# Side-chain swaps in a nanobody against a VOC family protein

The target was a VOC family protein from Alphaproteobacteria.

Target sequence: MGEGTHVAFRVENRAMVHAFHAAGLRAGGKDNGAPGLRPRYGASYYAAFILDPDGINVEAVCYAMEEPSASVDGDAP

Starting nanobody, numbered sequentially along the chain: DVQLVESGGGLVQAGGSLRLSCAASGFGLSRAMAYWGRQAPGKGREWVSFIITRIMATAYASSVKGRFTISRDNAKNTLYLQMNNLKPEDTALYYCAKNNAGSFSFGDVSWGQGTQVTVSS

Every structure and effect described here was computed by a predictive model, and none was measured.

## Step 1: Tryptophan in place of Phe106

Per the model, tryptophan in place of Phe106 in the binder's CDR3 loop probably left recognition intact. Phenylalanine had grazed the target's Arg10, while the larger ring rested on its Val11. The exchange brought no clear advantage, so the starting design remained the current lead.

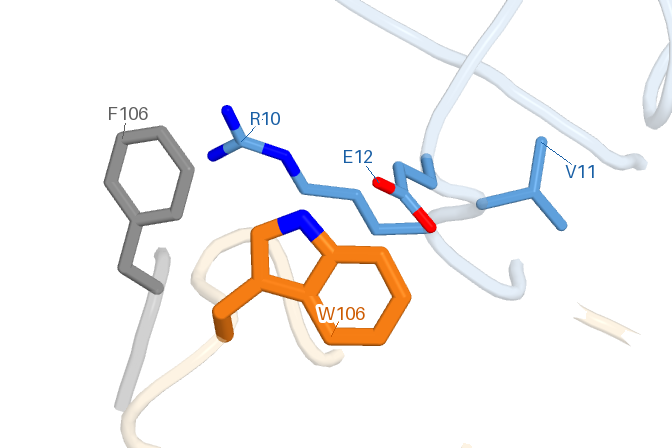
Tryptophan (orange) in place of Phe106 (gray), with target Arg10, Val11 and Glu12 in blue. The close-ups each come from a single predicted structure, whose polar contacts are dashed; a bond that most other predictions lack is treated as absent in the text.

## Step 2: Threonine in place of Ile55

There was reason to expect weaker binding with threonine in place of Ile55 in CDR2. Isoleucine had leaned on the target's Asp52, but the variant could not be placed reliably and was dropped. A smaller, more polar side chain may have offered too little packing surface.

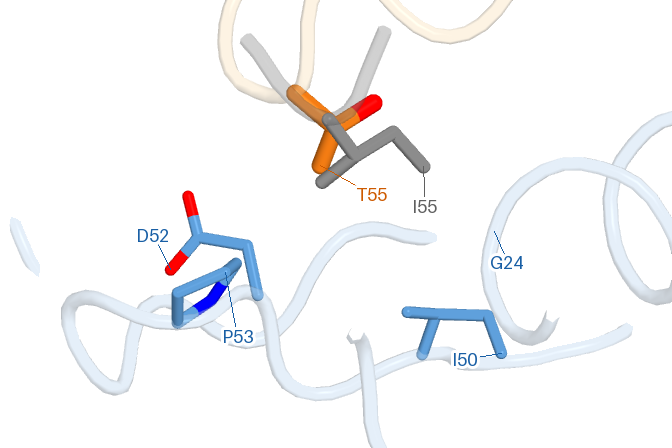
Threonine in place of Ile55, near target Gly24, Ile50, Asp52 and Pro53.

## Step 3: Ser32, Ala33, Gly56 and Gln99

The predicted effect was unfavorable when the binder took serine in place of Ala32, alanine in place of Met33, glycine in place of Met56 and glutamine in place of Asn99. No dependable complex emerged, and the lead stood. Losing Met33's packing against target Phe9 and Val11 was one possible cause.

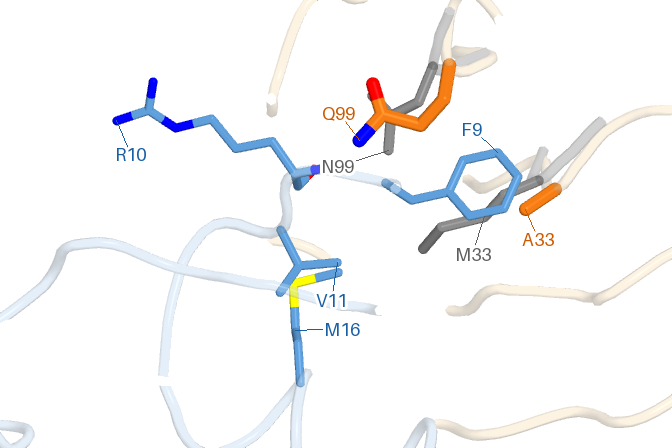
Glutamine in place of Asn99 and alanine in place of Met33, overlaid on the lead's pose beside target Phe9, Arg10, Val11 and Met16.

## Step 4: Leucine in place of Met33

With leucine in place of Met33 in CDR1, the complex was expected to form about as readily. Leucine kept the contact with target Phe9 but lost Val11, while the binder's Arg45 gained a salt bridge to target Glu12. A similarly sized hydrophobic residue seemed adequate, though the swap was not kept.

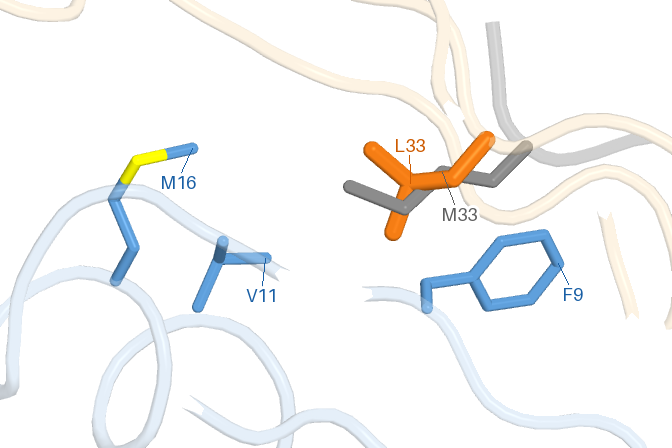
Leucine in place of Met33, near target Phe9, Val11 and Met16.

## Step 5: Ser32, Leu50, Arg58 and His106

The binder received serine in place of Ala32, leucine in place of Phe50, arginine in place of Thr58 and histidine in place of Phe106. Modelled recognition was probably unaffected, and the lead stayed.

Phe50 had covered the target's helical Met16, Ala19 and Phe20, whereas leucine only brushed Met16. The binder's Tyr35 now packed there, perhaps compensating. Arg58 kept the hydrogen bond to target Arg26, plausibly because it ran through the backbone.

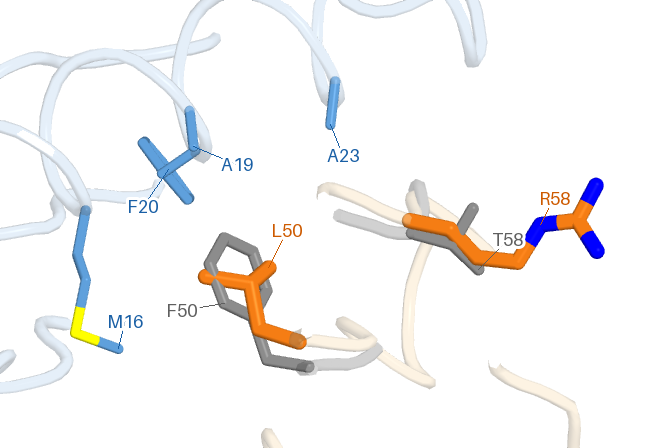
Leucine in place of Phe50 and arginine in place of Thr58, with target Met16, Ala19, Phe20 and Ala23.

## Step 6: His50, Leu55, Ile58 and Asp59

Histidine in place of Phe50, leucine in place of Ile55, isoleucine in place of Thr58 and aspartate in place of Ala59 gave reason to expect far weaker binding. This CDR2 variant found no convincing fit and was discarded. Polar groups facing the target's nonpolar Met16, Ala19 and Phe20 may have been costly, but no swap was isolated.

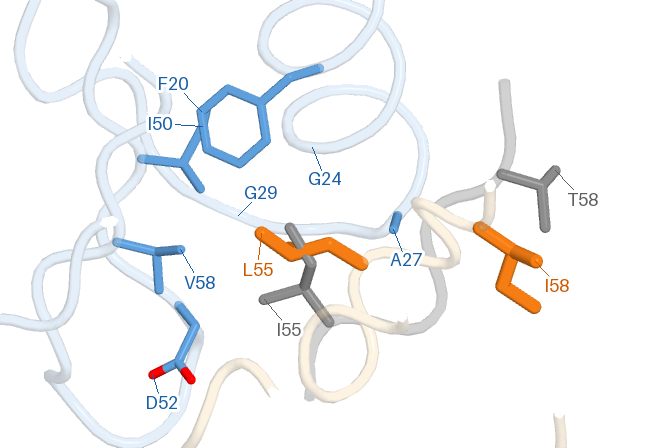
Leucine in place of Ile55 and isoleucine in place of Thr58, with target residues including Phe20, Ile50 and Asp52.

## Step 7: Ser32, Ala33, Tyr106 and Tyr109

Serine in place of Ala32, alanine in place of Met33 and tyrosines in place of Phe106 and Val109 had an unfavorable computed effect on binding. The binder's position became uncertain, and nothing was kept. Of the four original residues, only Met33 had packed firmly on the target, making its shortening a suspect.

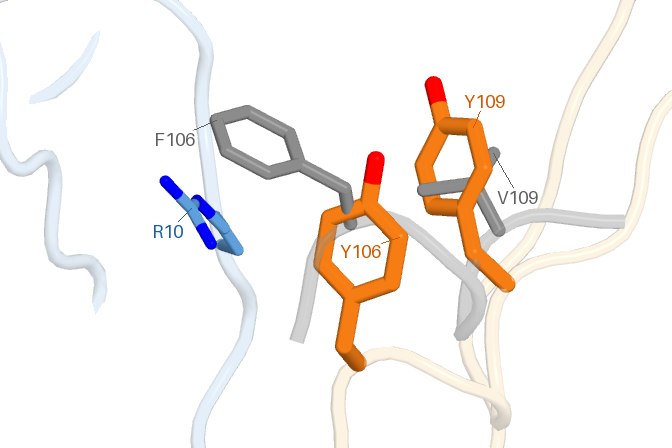
Tyrosines in place of Phe106 and Val109, overlaid on the lead's pose near target Arg10.

## Step 8: Tryptophan in place of Ala59

With tryptophan in place of Ala59 in CDR2, the complex was predicted to form more readily. Both residues touched the target's helical Ala19, but the broad ring presumably buried more surface. The binder's Trp47 also gained a hydrogen bond to target Glu12, while its Asn99 stopped packing against target Phe9. This variant became the current lead.

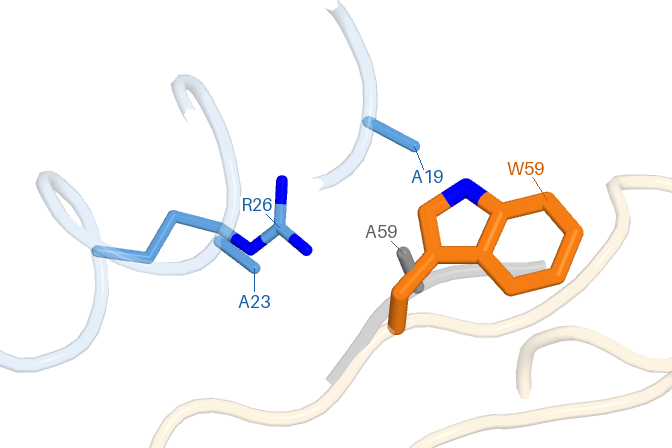
Tryptophan in place of Ala59, near target Ala19, Ala23 and Arg26.

## Step 9: Tyrosine in place of Phe106

Per the model, tyrosine in place of the binder's Phe106 probably preserved recognition. Either ring lay against target Arg10, so the added hydroxyl appeared to contribute little. The lead kept phenylalanine.

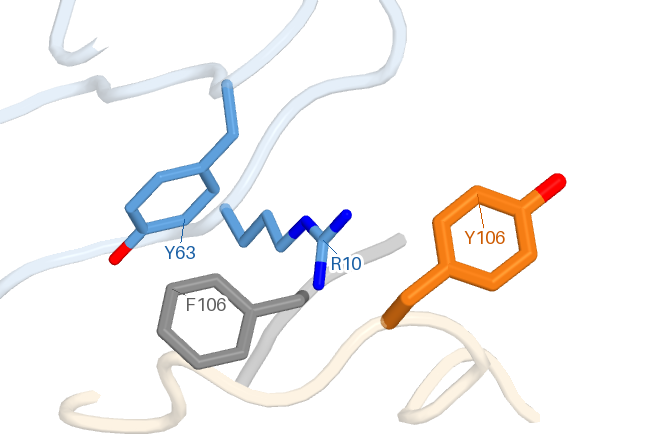
Tyrosine in place of Phe106, beside target Arg10 and Tyr63.

## Step 10: Leucine in place of Ile55

There was reason to expect stronger binding with leucine in place of the binder's Ile55. Isoleucine had packed only against target Asp52, while leucine also reached the target's Phe20, Ile50 and Val58. The two are isomers, so branching farther from the backbone probably suited this hydrophobic patch between helix and strands. Leu55 joined Trp59 in the current lead.

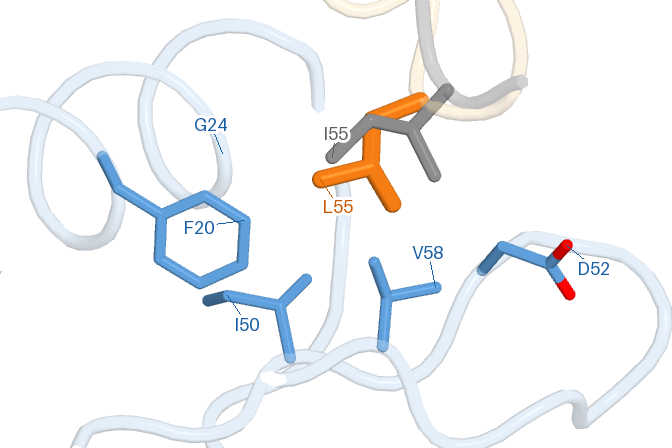
Leucine in place of Ile55, among target Phe20, Gly24, Ile50, Asp52 and Val58.

## Step 11: Arg33, Ile58, Arg103 and Pro106

The binder took arginines in place of Met33 and Ser103, isoleucine in place of Thr58 and proline in place of Phe106. The predicted effect was strongly unfavorable, with no reliable arrangement, and the lead held. A charge beside target Phe9 and Val11 could have hurt, as could proline's constraint on CDR3.

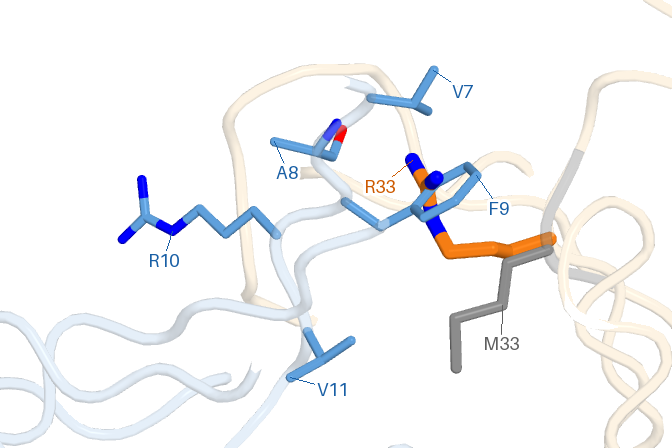
Arginine in place of Met33, overlaid on the lead's pose beside target Val7 through Val11.

## Step 12: Aspartate in place of Asn100

With aspartate in place of Asn100 in CDR3, the modelled complex formed about as readily. Both residues merely skimmed target Ala8 and Phe9, which may explain why the charge mattered little. The swap was left behind.

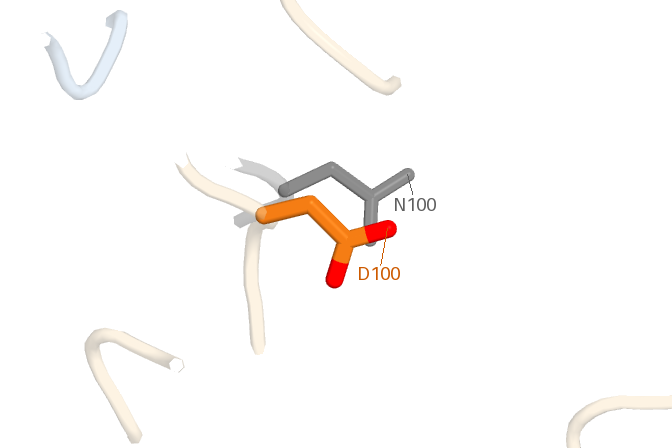
Aspartate in place of Asn100, with no target residue close enough to draw.

## Step 13: Ile50, Asp57, Tyr99 and Ser106

Isoleucine in place of Phe50, aspartate in place of Ala57, tyrosine in place of Asn99 and serine in place of Phe106 probably impaired recognition severely, per the model. The binder had no trustworthy placement, and the lead was unchanged. Possible causes included charge against target Ala23 and crowding where Asn99 had hydrogen-bonded to target Arg10's backbone.

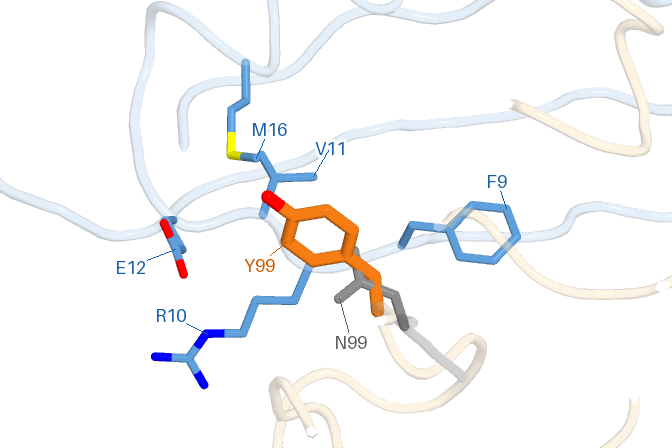
Tyrosine in place of Asn99, near target Phe9 through Glu12 and Met16.

## Step 14: Alanine in place of Trp59

Weaker binding was expected with alanine in place of the binder's Trp59. Tryptophan had spanned target Met16 and Ala19, while alanine reached only Ala19. The binder's Lys65 also came near target Arg26, possibly adding repulsion between positive charges. The lead retained tryptophan.

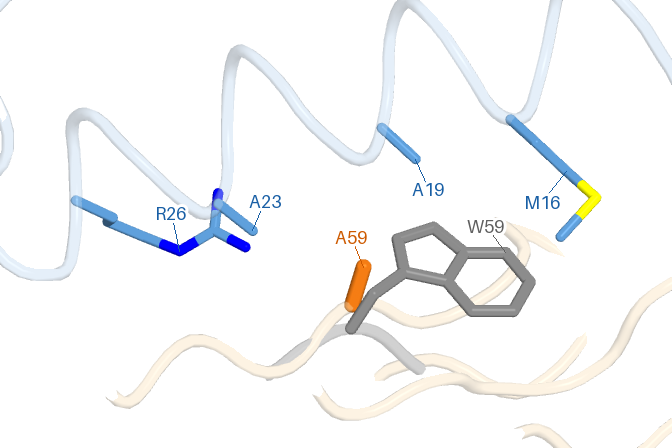
Alanine in place of Trp59, with target Met16, Ala19, Ala23 and Arg26.

## Step 15: Val33, Val56, Tyr57 and Val99

Valines in place of the binder's Met33, Met56 and Asn99, plus tyrosine in place of Ala57, had a strongly unfavorable predicted effect. The variant could not be positioned with confidence and was set aside. Tyrosine may have crowded target Ala23, and Val99 had no side-chain donor for the target's Arg10 backbone.

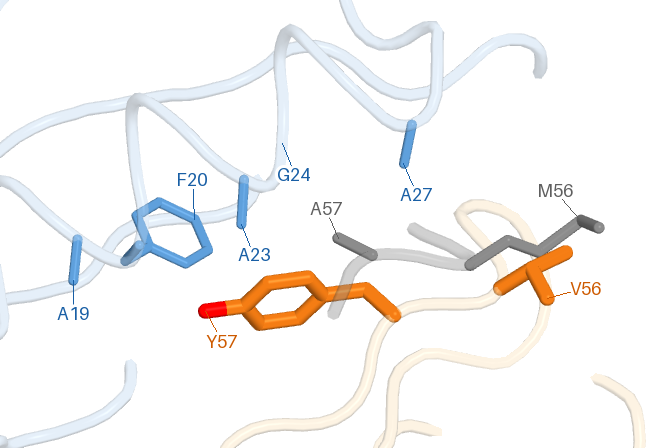
Tyrosine in place of Ala57 and valine in place of Met56, with target residues including Phe20, Ala23 and Ala27.

## Step 16: Asn31, Leu34, Ala59 and Gln99

With asparagine in place of Arg31, leucine in place of Ala34, alanine in place of Trp59 and glutamine in place of Asn99, the binder was predicted to form its complex more readily. It became the current lead.

The binder shifted on the target. Its longer Gln99 kept the hydrogen bond to target Arg10's backbone and added packing against target Phe9. Binder Tyr35 took over from Trp47 in hydrogen-bonding to target Glu12. Neither Asn31 nor Leu34 in CDR1 made steady contact, and Ala59 did not reach target Met16. Since Ala59 alone had been unfavorable, the other swaps apparently compensated, though none could be credited individually.

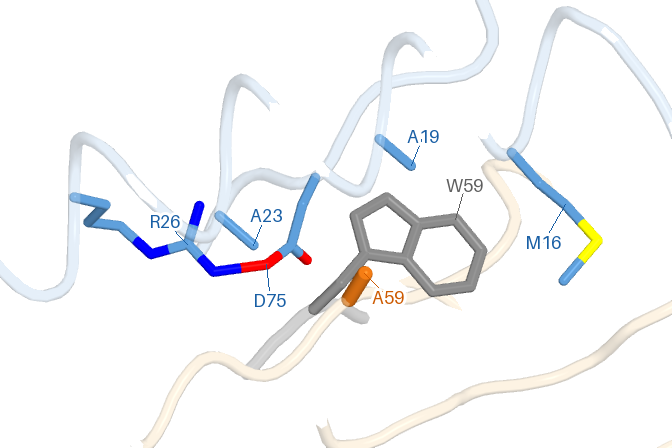
Alanine in place of Trp59, near target Met16, Ala19, Ala23, Arg26 and Asp75.

## The resulting design: Asn31, Leu34, Leu55 and Gln99

The step 16 variant was the best overall, with a confidently modelled interface and far better predicted binding than the start.

Final sequence: DVQLVESGGGLVQAGGSLRLSCAASGFGLSNAMLYWGRQAPGKGREWVSFIITRLMATAYASSVKGRFTISRDNAKNTLYLQMNNLKPEDTALYYCAKQNAGSFSFGDVSWGQGTQVTVSS

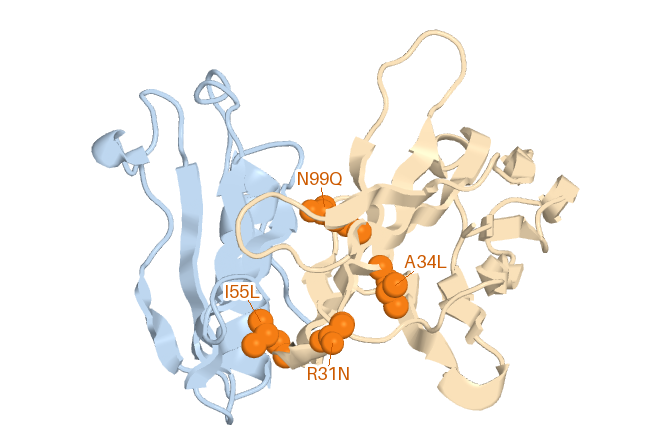
The whole final complex, with the target pale blue, the binder pale orange and side chains that differ from the start as orange spheres.

## What this target wanted from a binder

The predictions favored nonpolar packing on the target's Met16, Ala19 and Phe20, supplied by binder Trp47, Phe50 and Ile52. Leucine at binder position 55 improved on isoleucine, reaching target Phe20, Ile50 and Val58. Tryptophan beat alanine at 59 in both direct comparisons, although the best design did without it.

Along the target's Phe9 and Val11, binder position 33 suited methionine or leucine, and an amide at 99 bonded to the target's Arg10 backbone. Binder position 106 accepted phenylalanine, tyrosine or tryptophan. Further polar links joined binder Tyr35, Arg54 and the Thr58 backbone to target Glu12, Asp52 and Arg26, respectively, though none was tested alone.

The predictions disfavored threonine at binder position 55. More tentatively, since these came in groups, they argued against shrinking 33, placing charges at 33, 57 or 59, and putting bulky rings at 57 or 99.